A nanobody against a bacterial AMP-binding enzyme

A phenylalanine, set in a helix between a histidine and an alanine, was the most distinctive residue of this site on an AMP-binding enzyme from Bradyrhizobium septentrionale.

The target sequence was: MLLRHPAIAACAIYPLPSELGEDEVAAAVQLRPGHALEAIDVVKHCEGQIAHFAIPRFVRIVTEMPLTENGKIRKVVLRDAGMTADIWDREAAGYKPRR

The starting nanobody, the first baseline, was: QVQLQESGGGLVQAGGSLRLSCAASGTVDKILVGGWYRQAPGKERELVAGIPRRGSTEYADSVKGRFTISRDNAKNTVYLQMNSLKPEDTAVYYCAVLASNIDEGGFWEFYWGQGTQVTVSS

A model of the two together, with the target as the first chain:
Amino acid sequence: MLLRHPAIAACAIYPLPSELGEDEVAAAVQLRPGHALEAIDVVKHCEGQIAHFAIPRFVRIVTEMPLTENGKIRKVVLRDAGMTADIWDREAAGYKPRR
Amino acid sequence: QVQLQESGGGLVQAGGSLRLSCAASGTVDKILVGGWYRQAPGKERELVAGIPRRGSTEYADSVKGRFTISRDNAKNTVYLQMNSLKPEDTAVYYCAVLASNIDEGGFWEFYWGQGTQVTVSS
């Protein structure tokens, strides 16, 4: 699992083009039942765990992951949904990840 | 499956040099972001150097001018040239990459190396 956090049930990393057309790192995060976590807290968790350039710009907290019949995450569904209204953009929020 | 193979660590006297290599193999398509991290005993893991596929490299202040990160995209390999080594550079060095995986439809995943010890004696 890419991200280890007690509140996170599943995580998928996928490319999402910005308004400038460049692919940016996006993360879809499914929470464990009865847990709460904000998108900014996902980024803060990454600050101690992954390379600065690889920290997600876009974070989406989802209730259900799109799955195949075999239980694998269908990342193409996440990418093809595009910039949905529930995506948090850390650059738009003005948050810069700490090293 | 993607595997990272780290090499180049070891024991070196202060003022010496080492070159670390991190080769990604298996179903890797391309490395999008390469990185080297280190963790000294009793300290948190810190970014040493990062290299995107395009654009400027990034370095921790403590290694600027002494360390150089580079990559060979044809070999899916990330390197760290460490010059003018100091005892405070002693740590376990980890390679980590964000890379696309052909078997996962070309989507992005993080991979971490097992770490290689660098020890700089005074």

All structures and outcomes described here were computed, and none was measured. Residues were numbered sequentially along each chain, not by an antibody scheme. Each variant was compared with the baseline, the best design up to that point.

The first variant changed W to I at position 108, in the binder's CDR3. The starting nanobody could not be placed reliably on the target, so none of its residues had known contacts. Per the model, binding moved downward. The variant was also unplaced, so no contact explained the cost of losing the large ring.

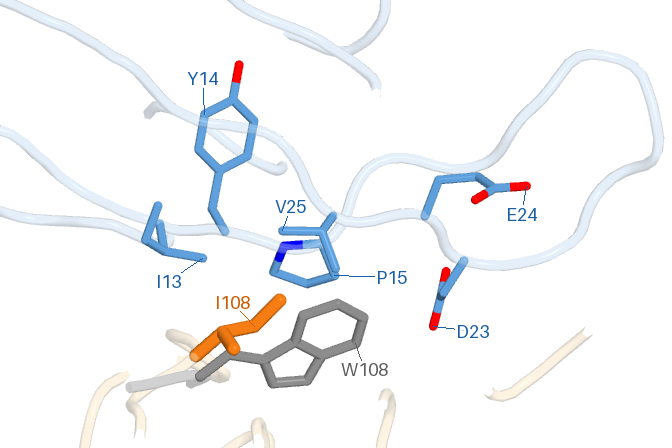
W to I at binder position 108, with the old side chain gray, the new one orange and target residues I13, Y14, P15, D23, E24 and V25 blue. The close-ups each come from a single predicted structure, whose polar contacts are dashed; a bond that most other predictions lack is treated as absent in the text.

In CDR1, V to I at position 33 added one carbon to a side chain with no known partner. The model suggested that affinity stayed about where it was, and V33 was kept. The isoleucine lay against target F53 and A54, a nonpolar pairing that brought no evident advantage.

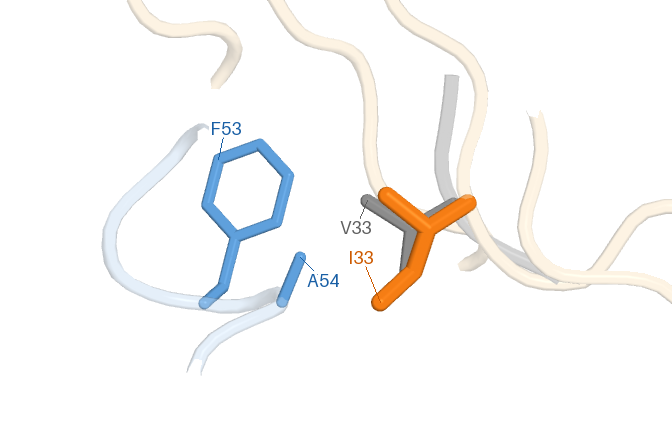
V to I at position 33, with target F53 and A54.

Given F to L at position 107, a CDR3 ring with undefined contacts, the binder was predicted to bind much as before. The leucine met target K75, V76 and R79, which suggested that aromaticity was dispensable here. The baseline stood.

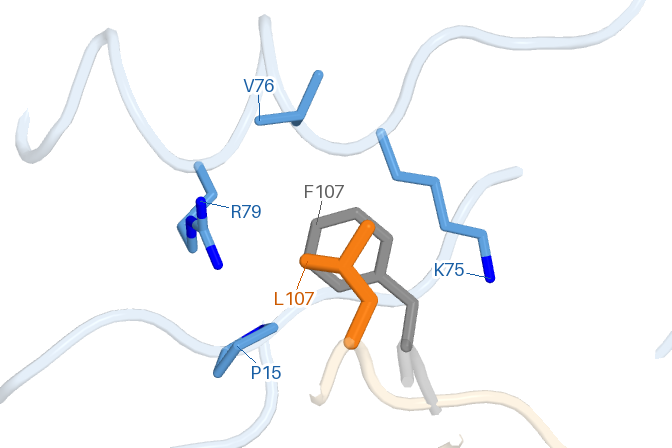
F to L at position 107, with target P15, K75, V76 and R79.

W to N at position 108 exchanged the unplaced indole for a small amide, and predicted binding was down against the baseline. No dependable pose emerged, but a polar replacement evidently failed as an aliphatic one had.

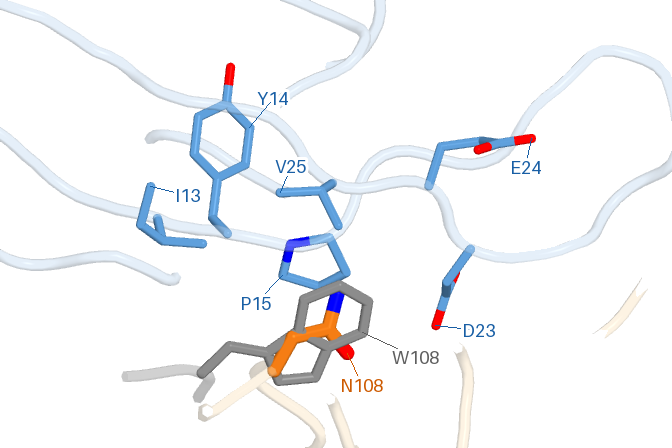
W to N at position 108, with target I13 to P15 and D23 to V25.

When G to L at position 50 in CDR2 and L to Y at position 98 in CDR3 were applied together, both at sites with unknown partners, contact with the target was expected to weaken. Either added bulk might have caused crowding, but the pose remained uncertain and neither mutation was tested alone.

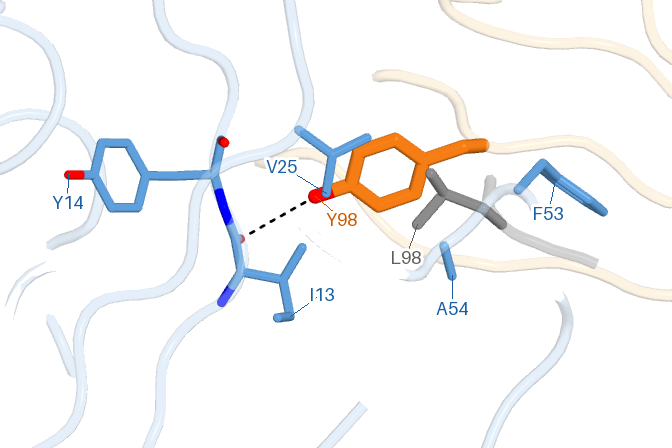
L to Y at position 98, with target I13, Y14, V25, F53 and A54.

For S to A at position 56, which removed a CDR2 hydroxyl with no assigned partner, the model expected binding roughly to hold. The complex stayed unresolved, and the hydroxyl seemed to matter little at this stage. S56 remained.

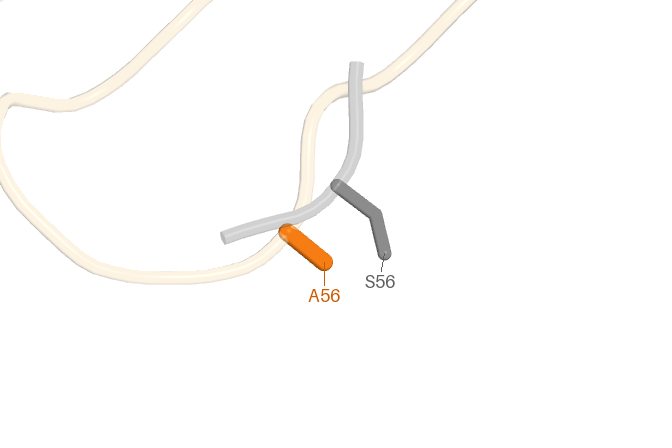
S to A at position 56, with no target residue near enough to draw.

F to R at position 110 replaced another unplaced CDR3 ring with a positive charge. Modelled binding moved below the baseline. No trustworthy structure showed why, though a preference for a nonpolar side chain was plausible.

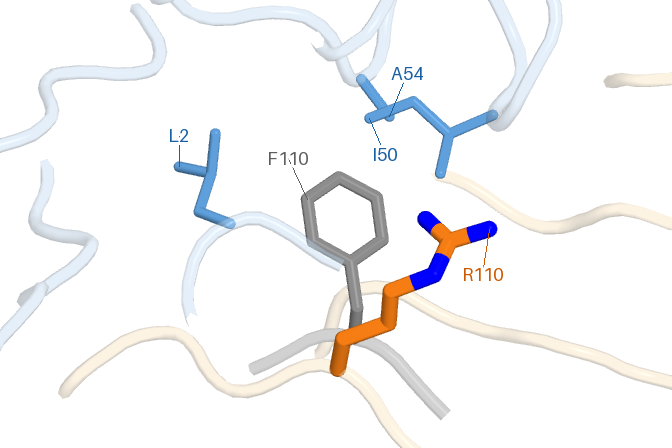
F to R at position 110, with target L2, I50 and A54.

Next door, E to K at position 109 reversed a charge whose partners were unknown. The model suggested that this left affinity lower. An acid may have suited the local charges better, but the variant offered no reliable contacts to confirm it.

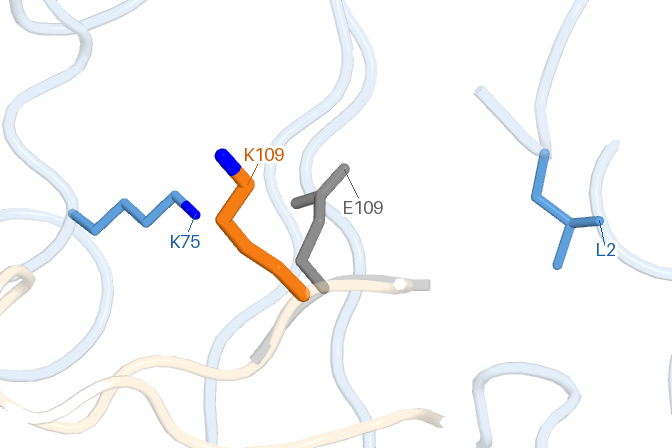
E to K at position 109, with target L2 and K75.

Given both E to I at position 58 in CDR2 and W to I at position 108, neither with established contacts, the binder was predicted to bind worse. It again lacked a settled pose. The tryptophan mutation had been unfavorable alone, so the part played by position 58 was unclear.

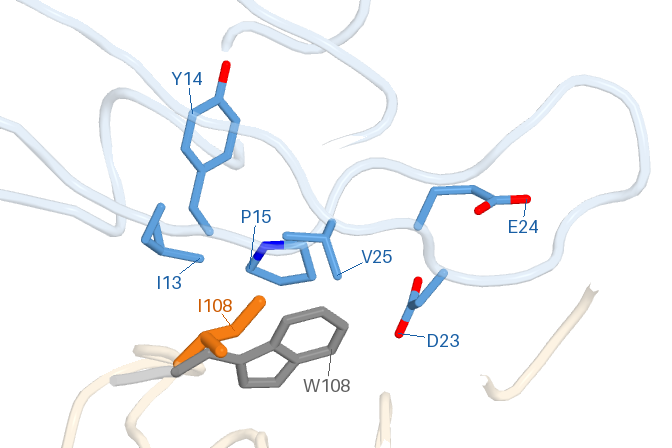
W to I at position 108 in the double variant, with target I13 to P15 and D23 to V25.

W to H at position 108 put a smaller aromatic ring at this still unplaced site, and computed binding was down. No contacts could be assigned, but aromatic character alone appeared insufficient.

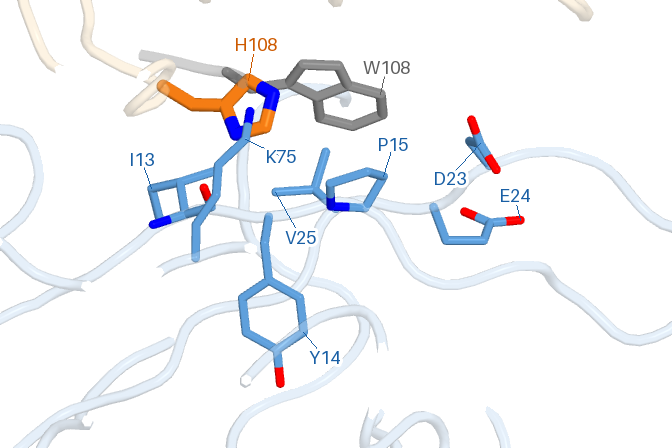
W to H at position 108, with target I13 to P15, D23 to V25 and K75.

When W to K at position 108 swapped the same indole for a flexible, charged chain, the association was predicted to weaken, again without a clear pose. Isoleucine, asparagine, histidine and lysine had all fallen short, suggesting a need for the broad, flat surface of tryptophan.

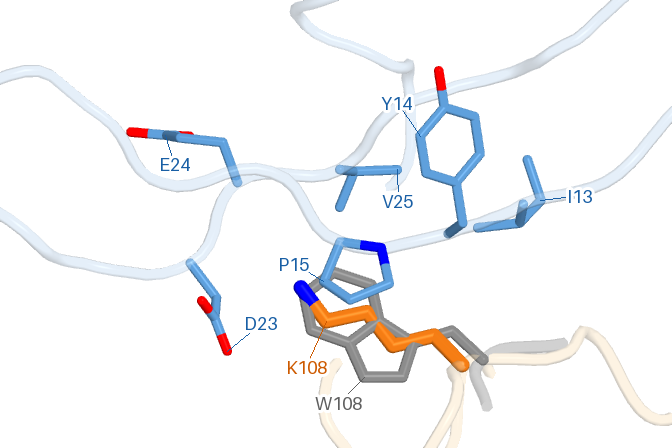
W to K at position 108, with target I13 to P15 and D23 to V25.

For E to N at position 58, which shortened and neutralized a side chain of undetermined contacts, the model expected binding to fall. Reach or charge may have mattered, but the uncertain geometry could not distinguish them. The starting sequence was still the baseline.

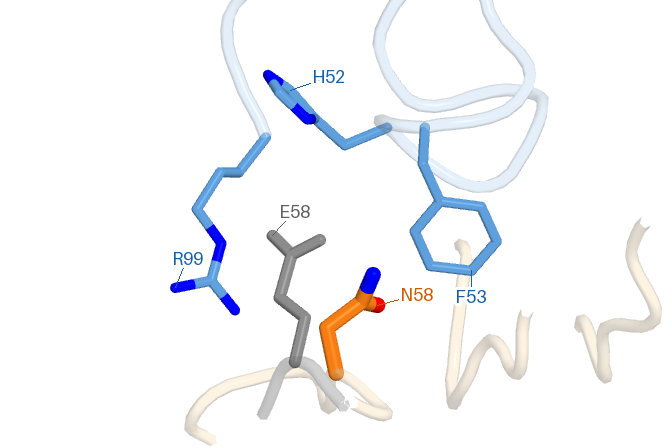
E to N at position 58, with target H52, F53 and R99.

P to N at position 52 replaced a CDR2 proline with no known target neighbors. Per the model, binding moved upward, and this variant became the baseline. N52 rested against target F53. Its flat amide may have suited the ring, or removing proline's backbone constraint may have let the loop settle there.

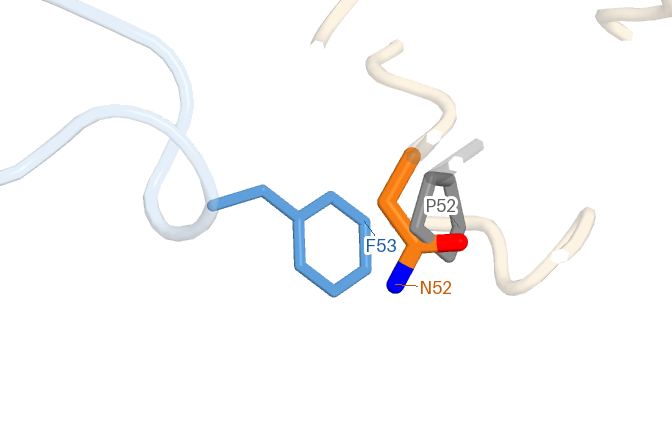
P to N at position 52, with target F53.

R to Y at position 54 altered a CDR2 arginine that formed a salt bridge with target E22. The model suggested higher affinity than before, and the mutation was carried forward. Y54 made a hydrogen bond to the same glutamate. An exposed salt bridge often yields little net energy, and the stiffer, neutral tyrosine perhaps kept a polar link at less cost.

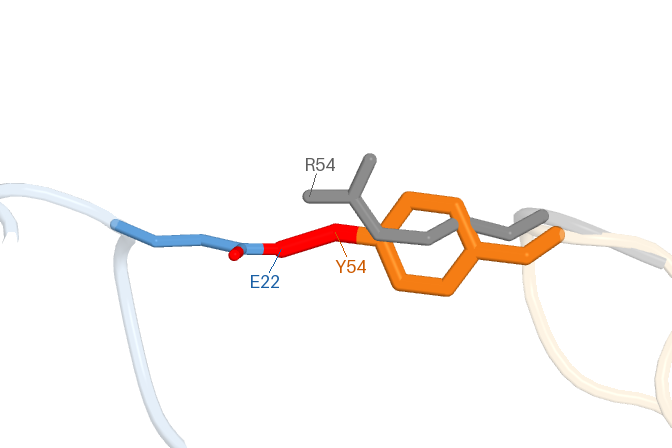
R to Y at position 54, with target E22.

N to D at position 52 put a charge on the residue lying against target F53. With it, the binder was predicted to bind about equally well, so N52 stayed. The aspartate still touched F53, while binder E58 gained a hydrogen bond to target H52 and lost one to the F53 backbone. That exchange may have been even, and shape seemed to count for more than charge at position 52.

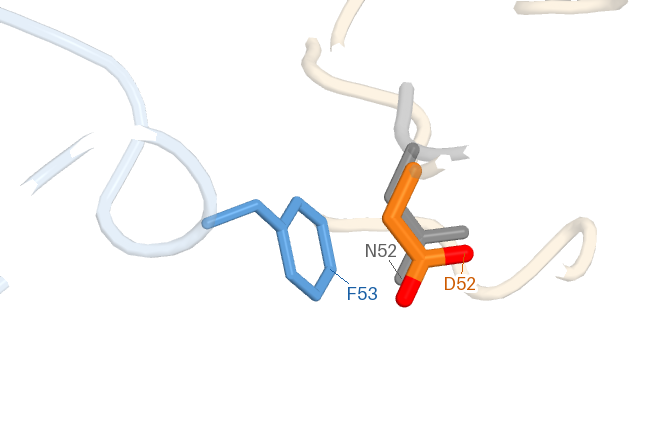
N to D at position 52, with target F53.

G to P at position 105 and F to G at position 107 came together in CDR3. In the baseline, G105 grazed target R79, and F107 leaned on target K75 and V76. Predicted binding was up by a large margin, and both mutations entered the baseline. P105 sat against V76, while G107 only brushed target I13, Y14, P15 and K75. Binder W108 newly pressed against I13 and Y14 and formed a backbone-to-backbone hydrogen bond with I13. Proline may have stiffened the loop while glycine gave the tryptophan room to approach the target strand, but neither mutation could be credited alone.

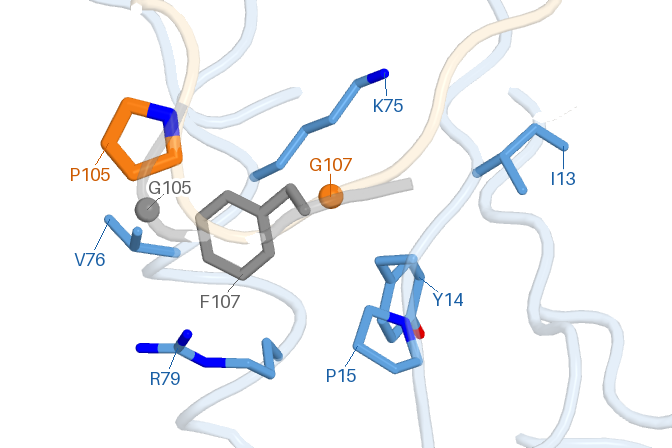
G to P at position 105 and F to G at position 107, with target I13, Y14, P15, K75, V76 and R79.

F to V at position 110 shrank a side chain that rested on target I50 and A54. When it was applied, contact with the target was expected to weaken, and F110 was retained. The valine touched target L2 instead, while binder W108 lost its contact with target Y14 and binder W112 lost its contact with target M1. Since arginine had also been unfavorable, the phenyl ring probably both filled a nonpolar patch and braced its neighbors.

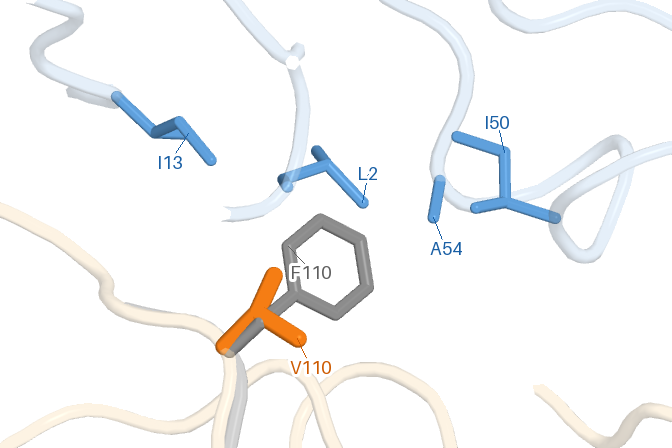
F to V at position 110, with target L2, I13, I50 and A54.

The best design overall combined P to N at position 52, R to Y at position 54, G to P at position 105 and F to G at position 107. It had a confidently modelled interface and was predicted to bind far better than the start.

Its sequence was: QVQLQESGGGLVQAGGSLRLSCAASGTVDKILVGGWYRQAPGKERELVAGINRYGSTEYADSVKGRFTISRDNAKNTVYLQMNSLKPEDTAVYYCAVLASNIDEPGGWEFYWGQGTQVTVSS

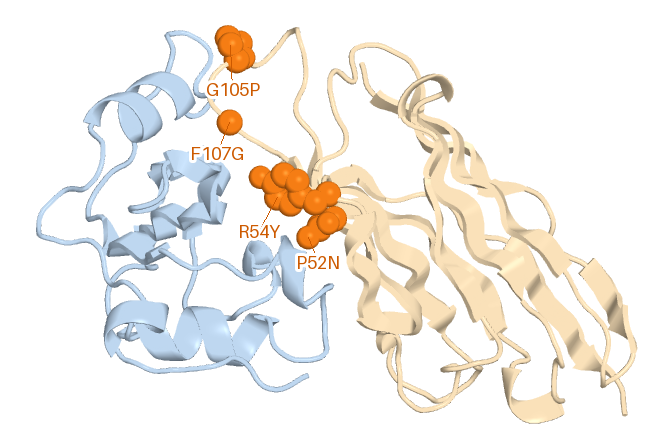
The whole final complex, with the target pale blue, the binder pale orange and the side chains that differ from the start as orange spheres.

The predictions favored a binder that gripped two patches. The first centered on target F53, which was surrounded by binder V33, N52, S56 and E58. Valine or isoleucine served at position 33, and asparagine or aspartate was preferred to proline at 52. Glutamate at 58 reached the backbone of target H52 and F53. Nearby, binder F110 covered target I50 and A54, and framework residues Y37, L47 and W112 met target I50, A51 and M1, respectively. Tyrosine was favored over arginine at binder position 54, although its bond to E22 was not among the final contacts.

The second patch, the target strands bearing I13 to P15 and D23 to V25, called for tryptophan at position 108, best preceded by the pairing of P105 and G107. An acid at 109 supplied a salt bridge to target K75. The predictions argued against smaller side chains at 108, lysine at 109, arginine or valine at 110, asparagine at 58, and the combination of leucine at 50 with tyrosine at 98.